# Substitutions in a nanobody modelled against a Strongylidae cystatin domain-containing protein

Target, a cystatin domain-containing protein from Strongylidae: MVFLHFLVVLFAAAQGASGSDSIEATVISNQAYDPSMNDNHLQVFKNLLNDYIKTKKMSFKKNQVQEKVINVGGKFSLFYTLTNFDCNGFIDFAREGKSNARFVKTIKVKCGGKPETTIN

Starting nanobody, numbered sequentially: QVQLQESGGGLVQAGGSLRVSCAASGRTISDYAMAWFRQAPGKEREFLAAMFRNGGTYYGDSVRGRFTISRDYAKNSVDLQLDGLRPEDTAVYYCAAAESSGASLLEFFYDYWGQGTQVTVSS

A model of the two together, with the target as the first chain:
Amino acid sequence: MVFLHFLVVLFAAAQGASGSDSIEATVISNQAYDPSMNDNHLQVFKNLLNDYIKTKKMSFKKNQVQEKVINVGGKFSLFYTLTNFDCNGFIDFAREGKSNARFVKTIKVKCGGKPETTIN
Amino acid sequence: QVQLQESGGGLVQAGGSLRVSCAASGRTISDYAMAWFRQAPGKEREFLAAMFRNGGTYYGDSVRGRFTISRDYAKNSVDLQLDGLRPEDTAVYYCAAAESSGASLLEFFYDYWGQGTQVTVSS
């Protein structure tokens, strides 16, 4: 299942941000964290994400996104650091993506000093 | 850490084929997600194709079915076969490598870049 959506949420996330632009997002998958399988899990997730991003016509600036594979509670997970993104826009993008993605168990989003948002 | 050098560009007639190659030195290509981008004058860099460390591939929509990414461990290179070339494929073709992430259509995920090779397609 891909993150399939037609909305312009990430477009809004790339525009008009002020103050702290740092977003930390943790994408927790339904797959076990397994060093021998993590590259395969990464390919599955990234192919889905790349397809989803294509539909959003996103425009990014240099050094806006970092991605890291991490272990969260025994689950294959991805940690993102995003800069110069609109927090509410990114949360809308994540909710949309999660609603159509069986691969993704939970997304946690932390923007600046704001309380963490959990998307199940 | 890794240094990338593209080659194989040149002039080709519309409908023709060309193979561009990205030779890596310093480190083995199996340590990286590898990608090809291109940039035409006055345009932003466009994603073409990528290869994950596990050998999986991902293609941009504009080139799916015409371009094929592959790797050659003996030469430590990642190649892009360009078939069915059109004048709008004229651009500088860039190779890129990412150490810390999977293959992405977003150029900002790639840590290392080659100098580029020019492909010119005449009508």
């Amino acid at each position: 299942m891909v993150f399939l959506h037609f909305l312009v949420v990430l477009f809004a996330a790339a525009q008009g941000a002020s103050g702290s632009d740092s977003i930390e997002a943790t994408v927790i998958s339904n797959q076990a964290y397994d060093p021998s399988m993590n590259d395969n899990h990464l390919q599955v997730f990234k192919n889905l994400l790349n397809d989803y991003i294509k539909t959003k016509k996103m425009s990014f600036k240099k050094n806006q996104v970092q991605e890291k594979v991490i272990n969260v509670g025994g689950k294959f997970s991805l940690f993102y650091t995003l800069t110069n993104f609109d927090c509410n826009g990114f949360i809308d993008f994540a909710r949309e993506g999660k609603s159509n993605a069986r691969f993704v168990k939970t997304i946690k989003v932390k923007c600046g000093g704001k309380p963490e948002t959990t998307i199940n | 850490q890794v240094q990338l050098q593209e080659s194989g560009g040149g002039l080709v007639q519309a409908g023709g084929s060309l193979r561009v190659s990205c030779a890596a030195s310093g480190r083995t290509i199996s340590d990286y997600a590898m990608a090809w981008f291109r940039q035409a004058p006055g345009k932003e860099r466009e994603f073409l194709a990528a290869m994950f460390r596990n050998g999986g591939t991902y293609y941009g929509d504009s080139v799916r079915g015409r371009f094929t990414i592959s790797r050659d461990y003996a030469k430590n290179s990642v190649d892009l076969q360009l078939d069915g070339l059109r004048p709008e494929d004229t651009a500088v073709y860039y190779c890129a490598a990412a150490e810390s992430s999977g293959a992405s259509l977003l150029e900002f995920f790639y840590d290392y870049w080659g100098q580029g090779t020019q492909v010119t397609v005449s009508s």

All structures and outcomes described here were computed, not measured.

## 1. Y58R

Binder Tyr58, in CDR2, lay against target Asn47, Asn50, Asp51 and Lys54, hydrogen-bonding to Asp51 and Lys54. Predicted binding with Y58R worsened sharply. No reliable pose emerged, perhaps because arginine brought positive charge near target Lys54.

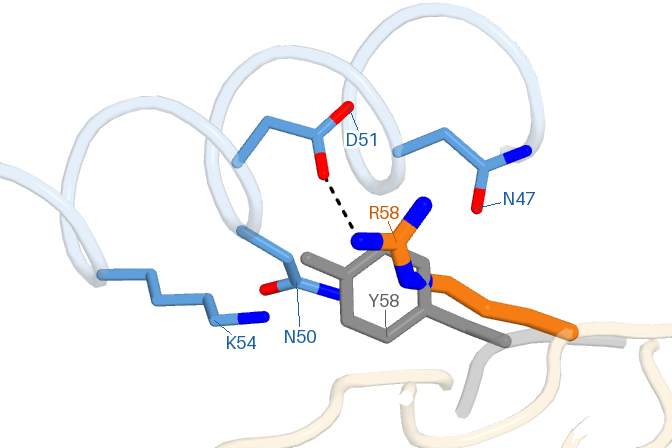
Y58R with target Asn47, Asn50, Asp51 and Lys54 (old side chain gray, new orange, target blue). The close-ups each come from a single predicted structure, whose polar contacts are dashed; only those that persist from model to model count as bonds in the text.

## 2. G56N

Binder Gly56, in CDR2, only grazed target Gln43. For G56N, modelled binding got worse. Asn56 packed against and hydrogen-bonded to that glutamine, so the contacts did not explain the decline.

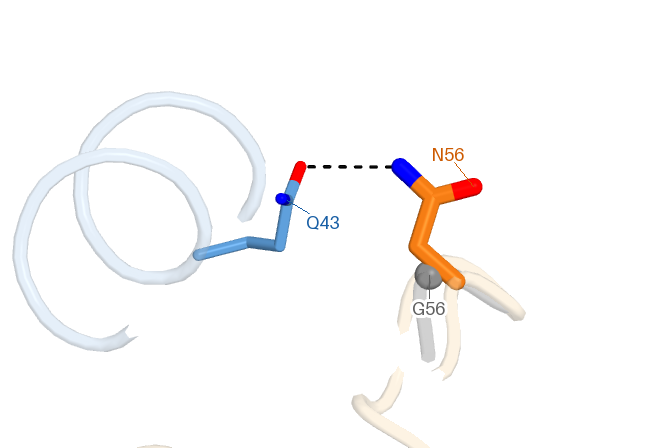
G56N beside target Gln43.

## 3. R53S

Binder Arg53, in CDR2, formed a salt bridge with target Asp39. With R53S in place, predicted binding was far weaker than for the current lead, still the starting nanobody. The pose became uncertain, probably because short, neutral serine could not replace the charge pairing.

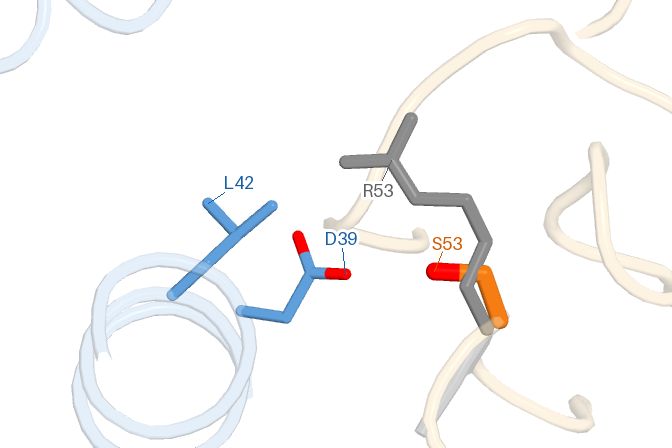
R53S overlaid on the earlier pose, with target Asp39 and Leu42.

## 4. G56K + F108I

Binder Gly56 grazed target Gln43, while Phe108, in CDR3, rested on target Phe60, Lys61 and Lys62. The predicted outcome of G56K + F108I was a large loss of affinity. Lys56 met target Gln43, Ile108 met target Phe60 and Val65, and binder Gly102 lost its backbone hydrogen bond to target Glu67. Neither substitution could be blamed alone.

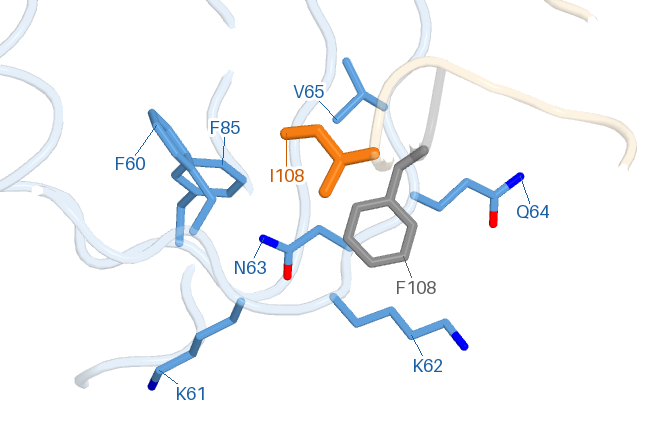
F108I with target Phe60 through Val65 and Phe85.

## 5. L106I

Binder Leu106, in CDR3, touched target Ile53 and Phe60. Computed binding with L106I held about level, and the substitution was not kept. Ile106 retained only the Phe60 contact, and binder Ser100 replaced Gly102 in bonding to target Glu67. A similarly hydrophobic side chain apparently sufficed.

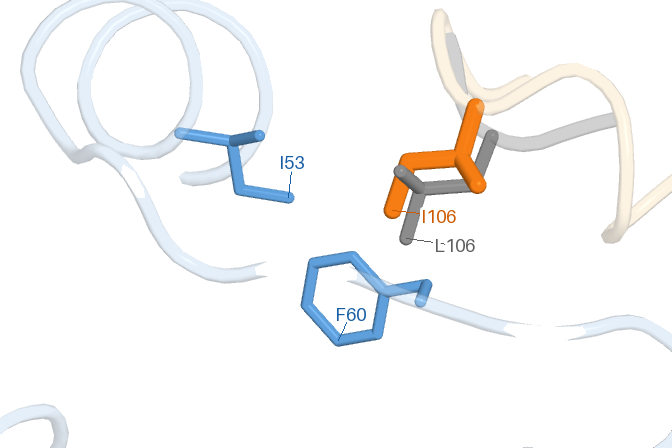
L106I with target Ile53 and Phe60.

## 6. T57L + Y58Q + G102W

Binder Thr57 brushed target Gln43 and Asn47, Tyr58 bonded to target Asp51 and Lys54, and the Gly102 backbone bonded to target Glu67. For T57L + Y58Q + G102W, predicted binding got much worse. Without a dependable pose, the cause could not be assigned.

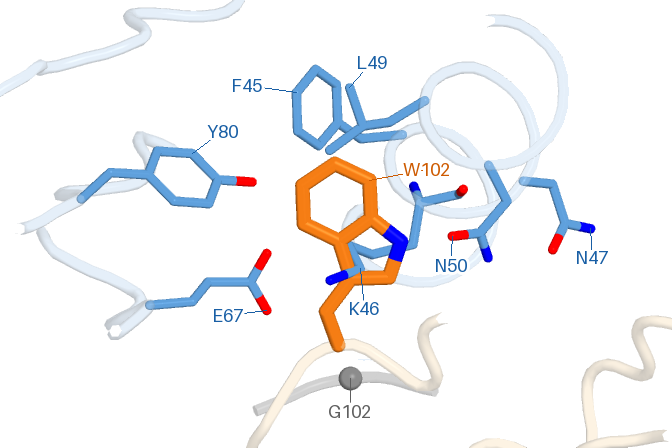
G102W overlaid on the earlier pose, near target Lys46, Asn50, Glu67 and Tyr80.

## 7. S101G + F109Y

Binder Ser101 and Phe109, in CDR3, both leaned on target Glu67. With S101G + F109Y in place, modelled binding was stronger, and this design became the current lead. Gly101 skimmed target Leu42, while Tyr109 contacted target Lys46 and hydrogen-bonded to Glu67. Binder Ser100 also bonded to that glutamate, and Phe108 reached target Gln64 and Phe85, suggesting that the loop had settled differently.

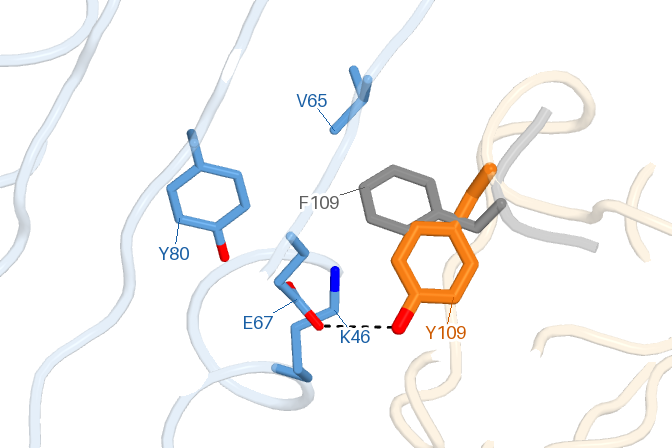
F109Y with target Lys46, Val65, Glu67 and Tyr80.

## 8. F52N + E99D

Binder Phe52, in CDR2, covered target Gln43, Lys46 and Asn47, whereas Glu99, in CDR3, had no lasting contact. The prediction for F52N + E99D was a large loss of affinity. The binder could not be placed reliably. Losing the aromatic ring was a plausible cause, though it was not isolated.

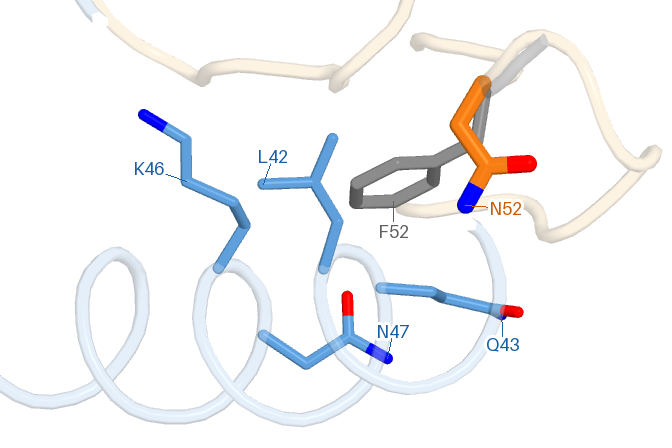
F52N overlaid on the earlier pose, with target Leu42, Gln43, Lys46 and Asn47.

## 9. Y109F

Binder Tyr109 touched target Lys46 and hydrogen-bonded to Glu67. Predicted binding with Y109F improved, making this design the current lead. Phe109 nestled against target Val65, Glu67 and Tyr80, suggesting that nonpolar packing was worth more than the hydroxyl's bond. Only S101G now differed from the start, so it accounted for the net gain, possibly by freeing the loop backbone.

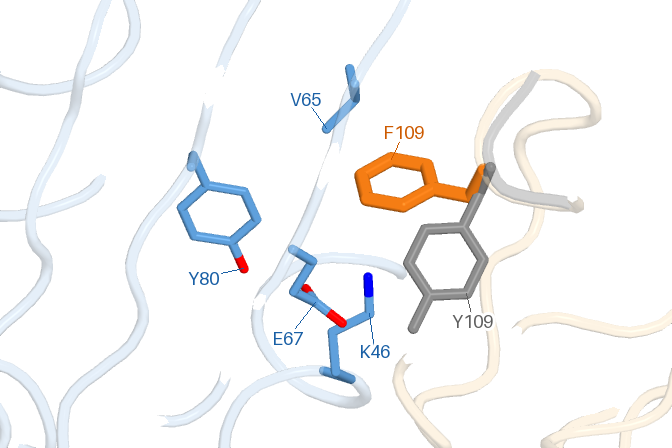
Y109F with target Lys46, Val65, Glu67 and Tyr80.

## 10. F52L + Y58L + Y59F

Binder Phe52 and Tyr58 lay along the target helix from Gln43 to Lys54, and Tyr59 grazed target Lys54. For F52L + Y58L + Y59F, computed binding got much worse. Leu52 kept only target Gln43, Leu58 made glancing contacts, and Phe59 made no steady ones. The pose shifted and backbone hydrogen bonds to target Asn50 disappeared, perhaps because the smaller side chains together supported CDR2 less well.

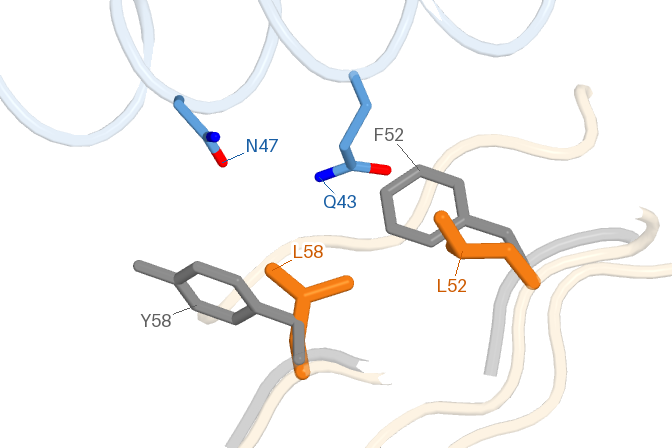
Y58L and F52L with target Gln43 and Asn47, the old binder overlaid on the new pose.

## 11. G56K

Binder Gly56 still grazed target Gln43. With G56K in place, predicted binding was about the same as for the current lead, which was retained. Lys56 rested on that glutamine, while binder Asn54 traded its hydrogen bond there for packing. This hinted that lysine alone had not caused the loss in design 4, although the backgrounds differed.

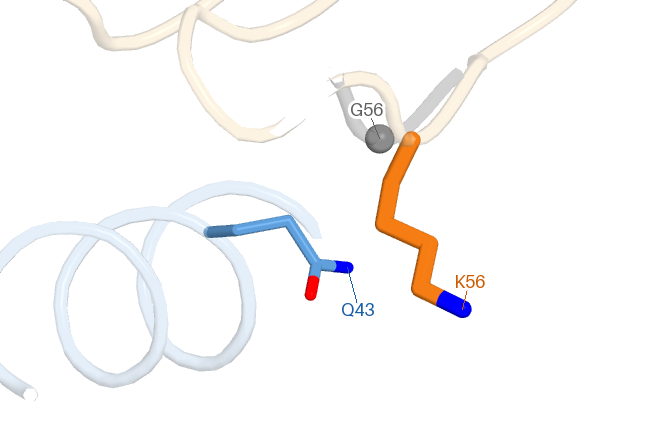
G56K beside target Gln43.

## 12. Y58F + S104N + F109G

Binder Tyr58 bonded to target Asp51 and Lys54, Ser104 brushed target Lys46 and Asn50, and Phe109 contacted target Val65, Glu67 and Tyr80. The expected result of Y58F + S104N + F109G was a large loss of affinity. No trustworthy pose was found. Removing the Phe109 ring may have left a gap, but the other substitutions could also have contributed.

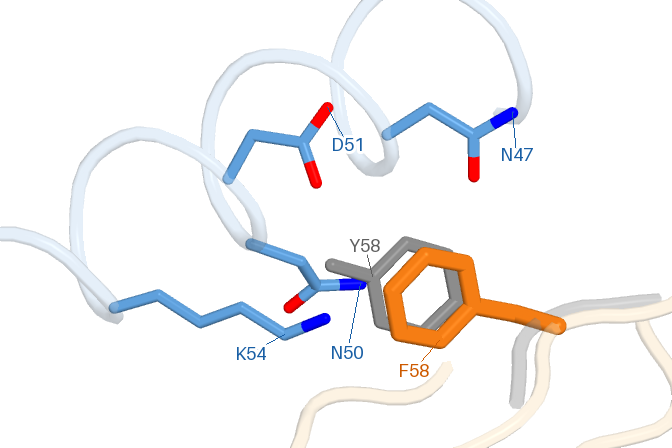
Y58F overlaid on the earlier pose, with target Asn47, Asn50, Asp51 and Lys54.

## 13. Y58L + L106F + F108I

Binder Tyr58 bonded to target Asp51 and Lys54, Leu106 touched target Ile53 and Phe60, and Phe108 touched target Phe60, Val65 and Phe85. Modelled binding with Y58L + L106F + F108I improved, and all three substitutions entered the current lead.

Leu58 scarcely reached the target, but Phe106 spanned target Asn50, Ile53, Lys54 and Phe60, and Ile108 kept target Phe60 and Val65. Binder Phe109 gained target Leu49 and Ile53, and Ser104 hydrogen-bonded to target Asn50. Broader CDR3 packing may have outweighed the lost tyrosine bonds, though no single substitution could be credited.

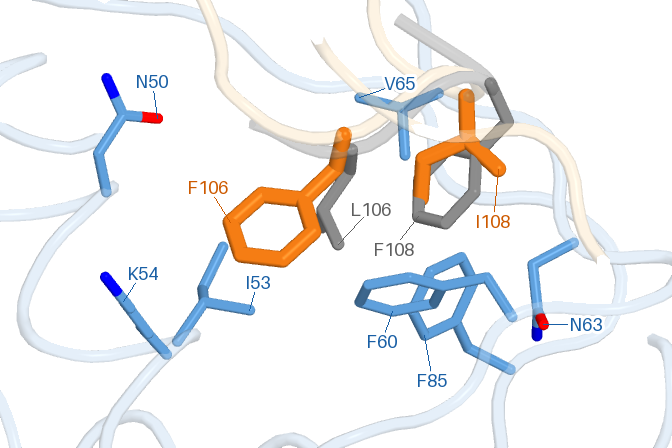
F108I and L106F with target Asn50, Ile53, Lys54, Phe60 and Val65.

## 14. N54I

Binder Asn54, in CDR2, hydrogen-bonded to target Asn40 and Gln43. For N54I, predicted binding got much worse. The pose moved and Ile54 lay against target Asp39, probably a poor setting for a branched, nonpolar side chain.

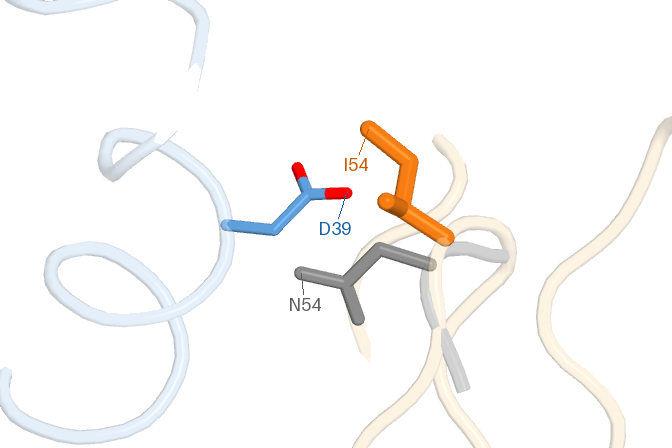
N54I with target Asp39, the old binder overlaid on the new pose.

## 15. F52D + S100N + D111G

Binder Phe52 covered target Gln43 and Lys46, Ser100 bonded to target Glu67, and Asp111 skimmed target Val65. With F52D + S100N + D111G in place, computed binding was far weaker than for the current lead. Asp52 touched only target Gln43, Asn100 kept the hydrogen bond and met target Leu42, and Gly111 had no stable contact. Loss of the Phe52 ring was again a possible cause.

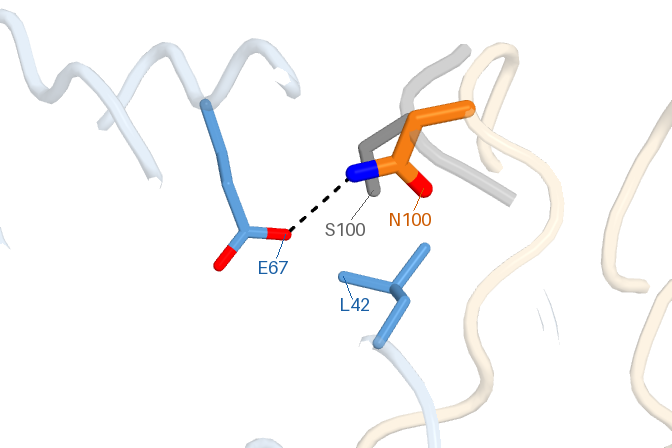
S100N with target Leu42 and Glu67.

## 16. G102E + F109R

Binder Gly102 lightly touched target Leu42, Lys46 and Glu67, while Phe109 sat on target Leu49, Ile53 and Val65. The predicted outcome of G102E + F109R was a large loss of affinity. The pose was unresolved. Glutamate may have repelled target Glu67, and arginine probably suited the hydrophobic patch poorly.

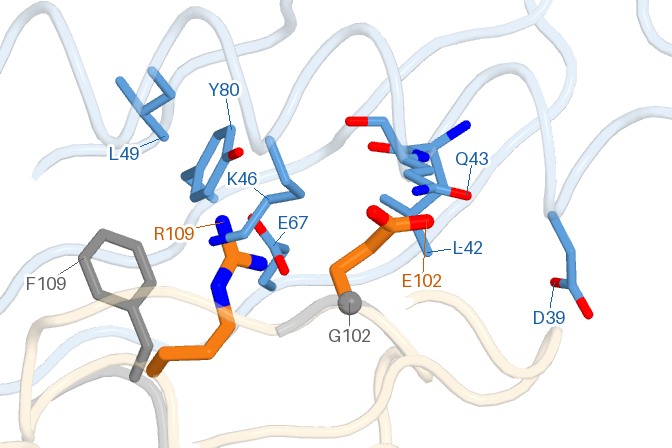
F109R and G102E overlaid on the earlier pose, near target Leu42, Lys46, Leu49 and Glu67.

## 17. N54K

Binder Asn54 bonded to target Asn40 and Gln43. Predicted binding with N54K held roughly steady, leaving the current lead unchanged. The new lysine lay against target Asp39 and Asn40, and binder Ile108 gained a backbone hydrogen bond with target Val65. Unlike isoleucine, lysine plausibly suited this polar, acidic spot.

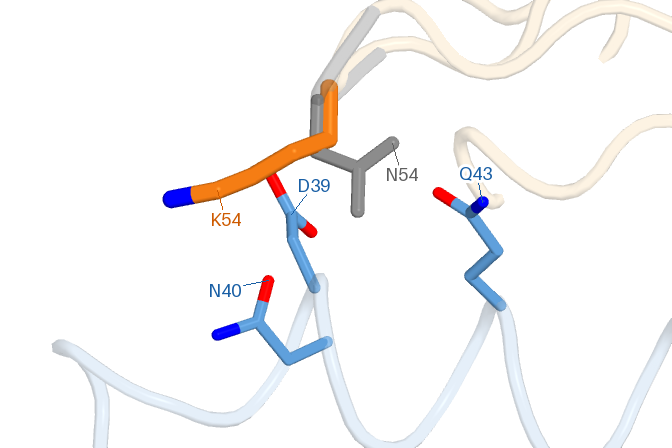
N54K with target Asp39, Asn40 and Gln43.

## What the predictions favored

Design 13 was best overall, carrying Y58L + S101G + L106F + F108I, with predicted binding far better than at the start.

Final nanobody: QVQLQESGGGLVQAGGSLRVSCAASGRTISDYAMAWFRQAPGKEREFLAAMFRNGGTLYGDSVRGRFTISRDYAKNSVDLQLDGLRPEDTAVYYCAAAESGGASLFEIFYDYWGQGTQVTVSS

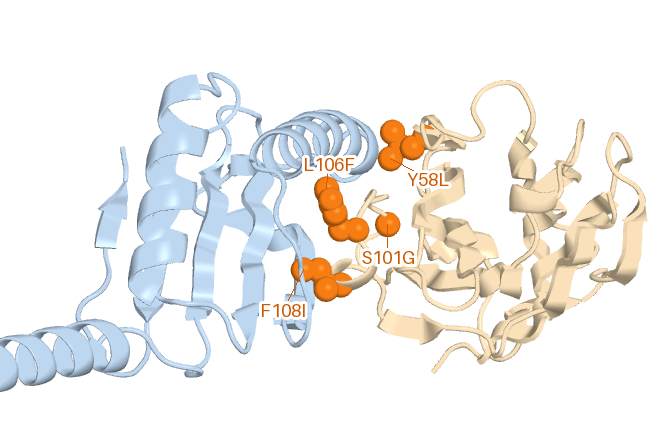
The final complex, with the target pale blue, the binder pale orange and side chains changed from the start as orange spheres.

The predictions favored hydrophobic CDR3 side chains (Phe106, Ile108 and Phe109) over the target patch formed by Leu49, Ile53, Phe60 and Val65. Phenylalanine was preferred to tyrosine at binder position 109, and glycine to serine at 101. Around this core, binder Ser100 hydrogen-bonded to target Glu67, while binder Ser104 and the backbones of Ala103 and Leu105 engaged target Asn50.

In CDR2, they favored aromatic Phe52 against target Gln43 and Lys46, positive Arg53 opposite target Asp39, and a polar or positive residue at position 54. Framework Asp61 added a salt bridge to target Lys54. Binder Tyr58 proved replaceable by leucine when accompanied by L106F + F108I.

The predictions disfavored Y58R, R53S, N54I and, less severely, G56N. Designs that removed binder Phe52, enlarged Gly102 or stripped the ring from position 109 also fared poorly, although each carried other substitutions.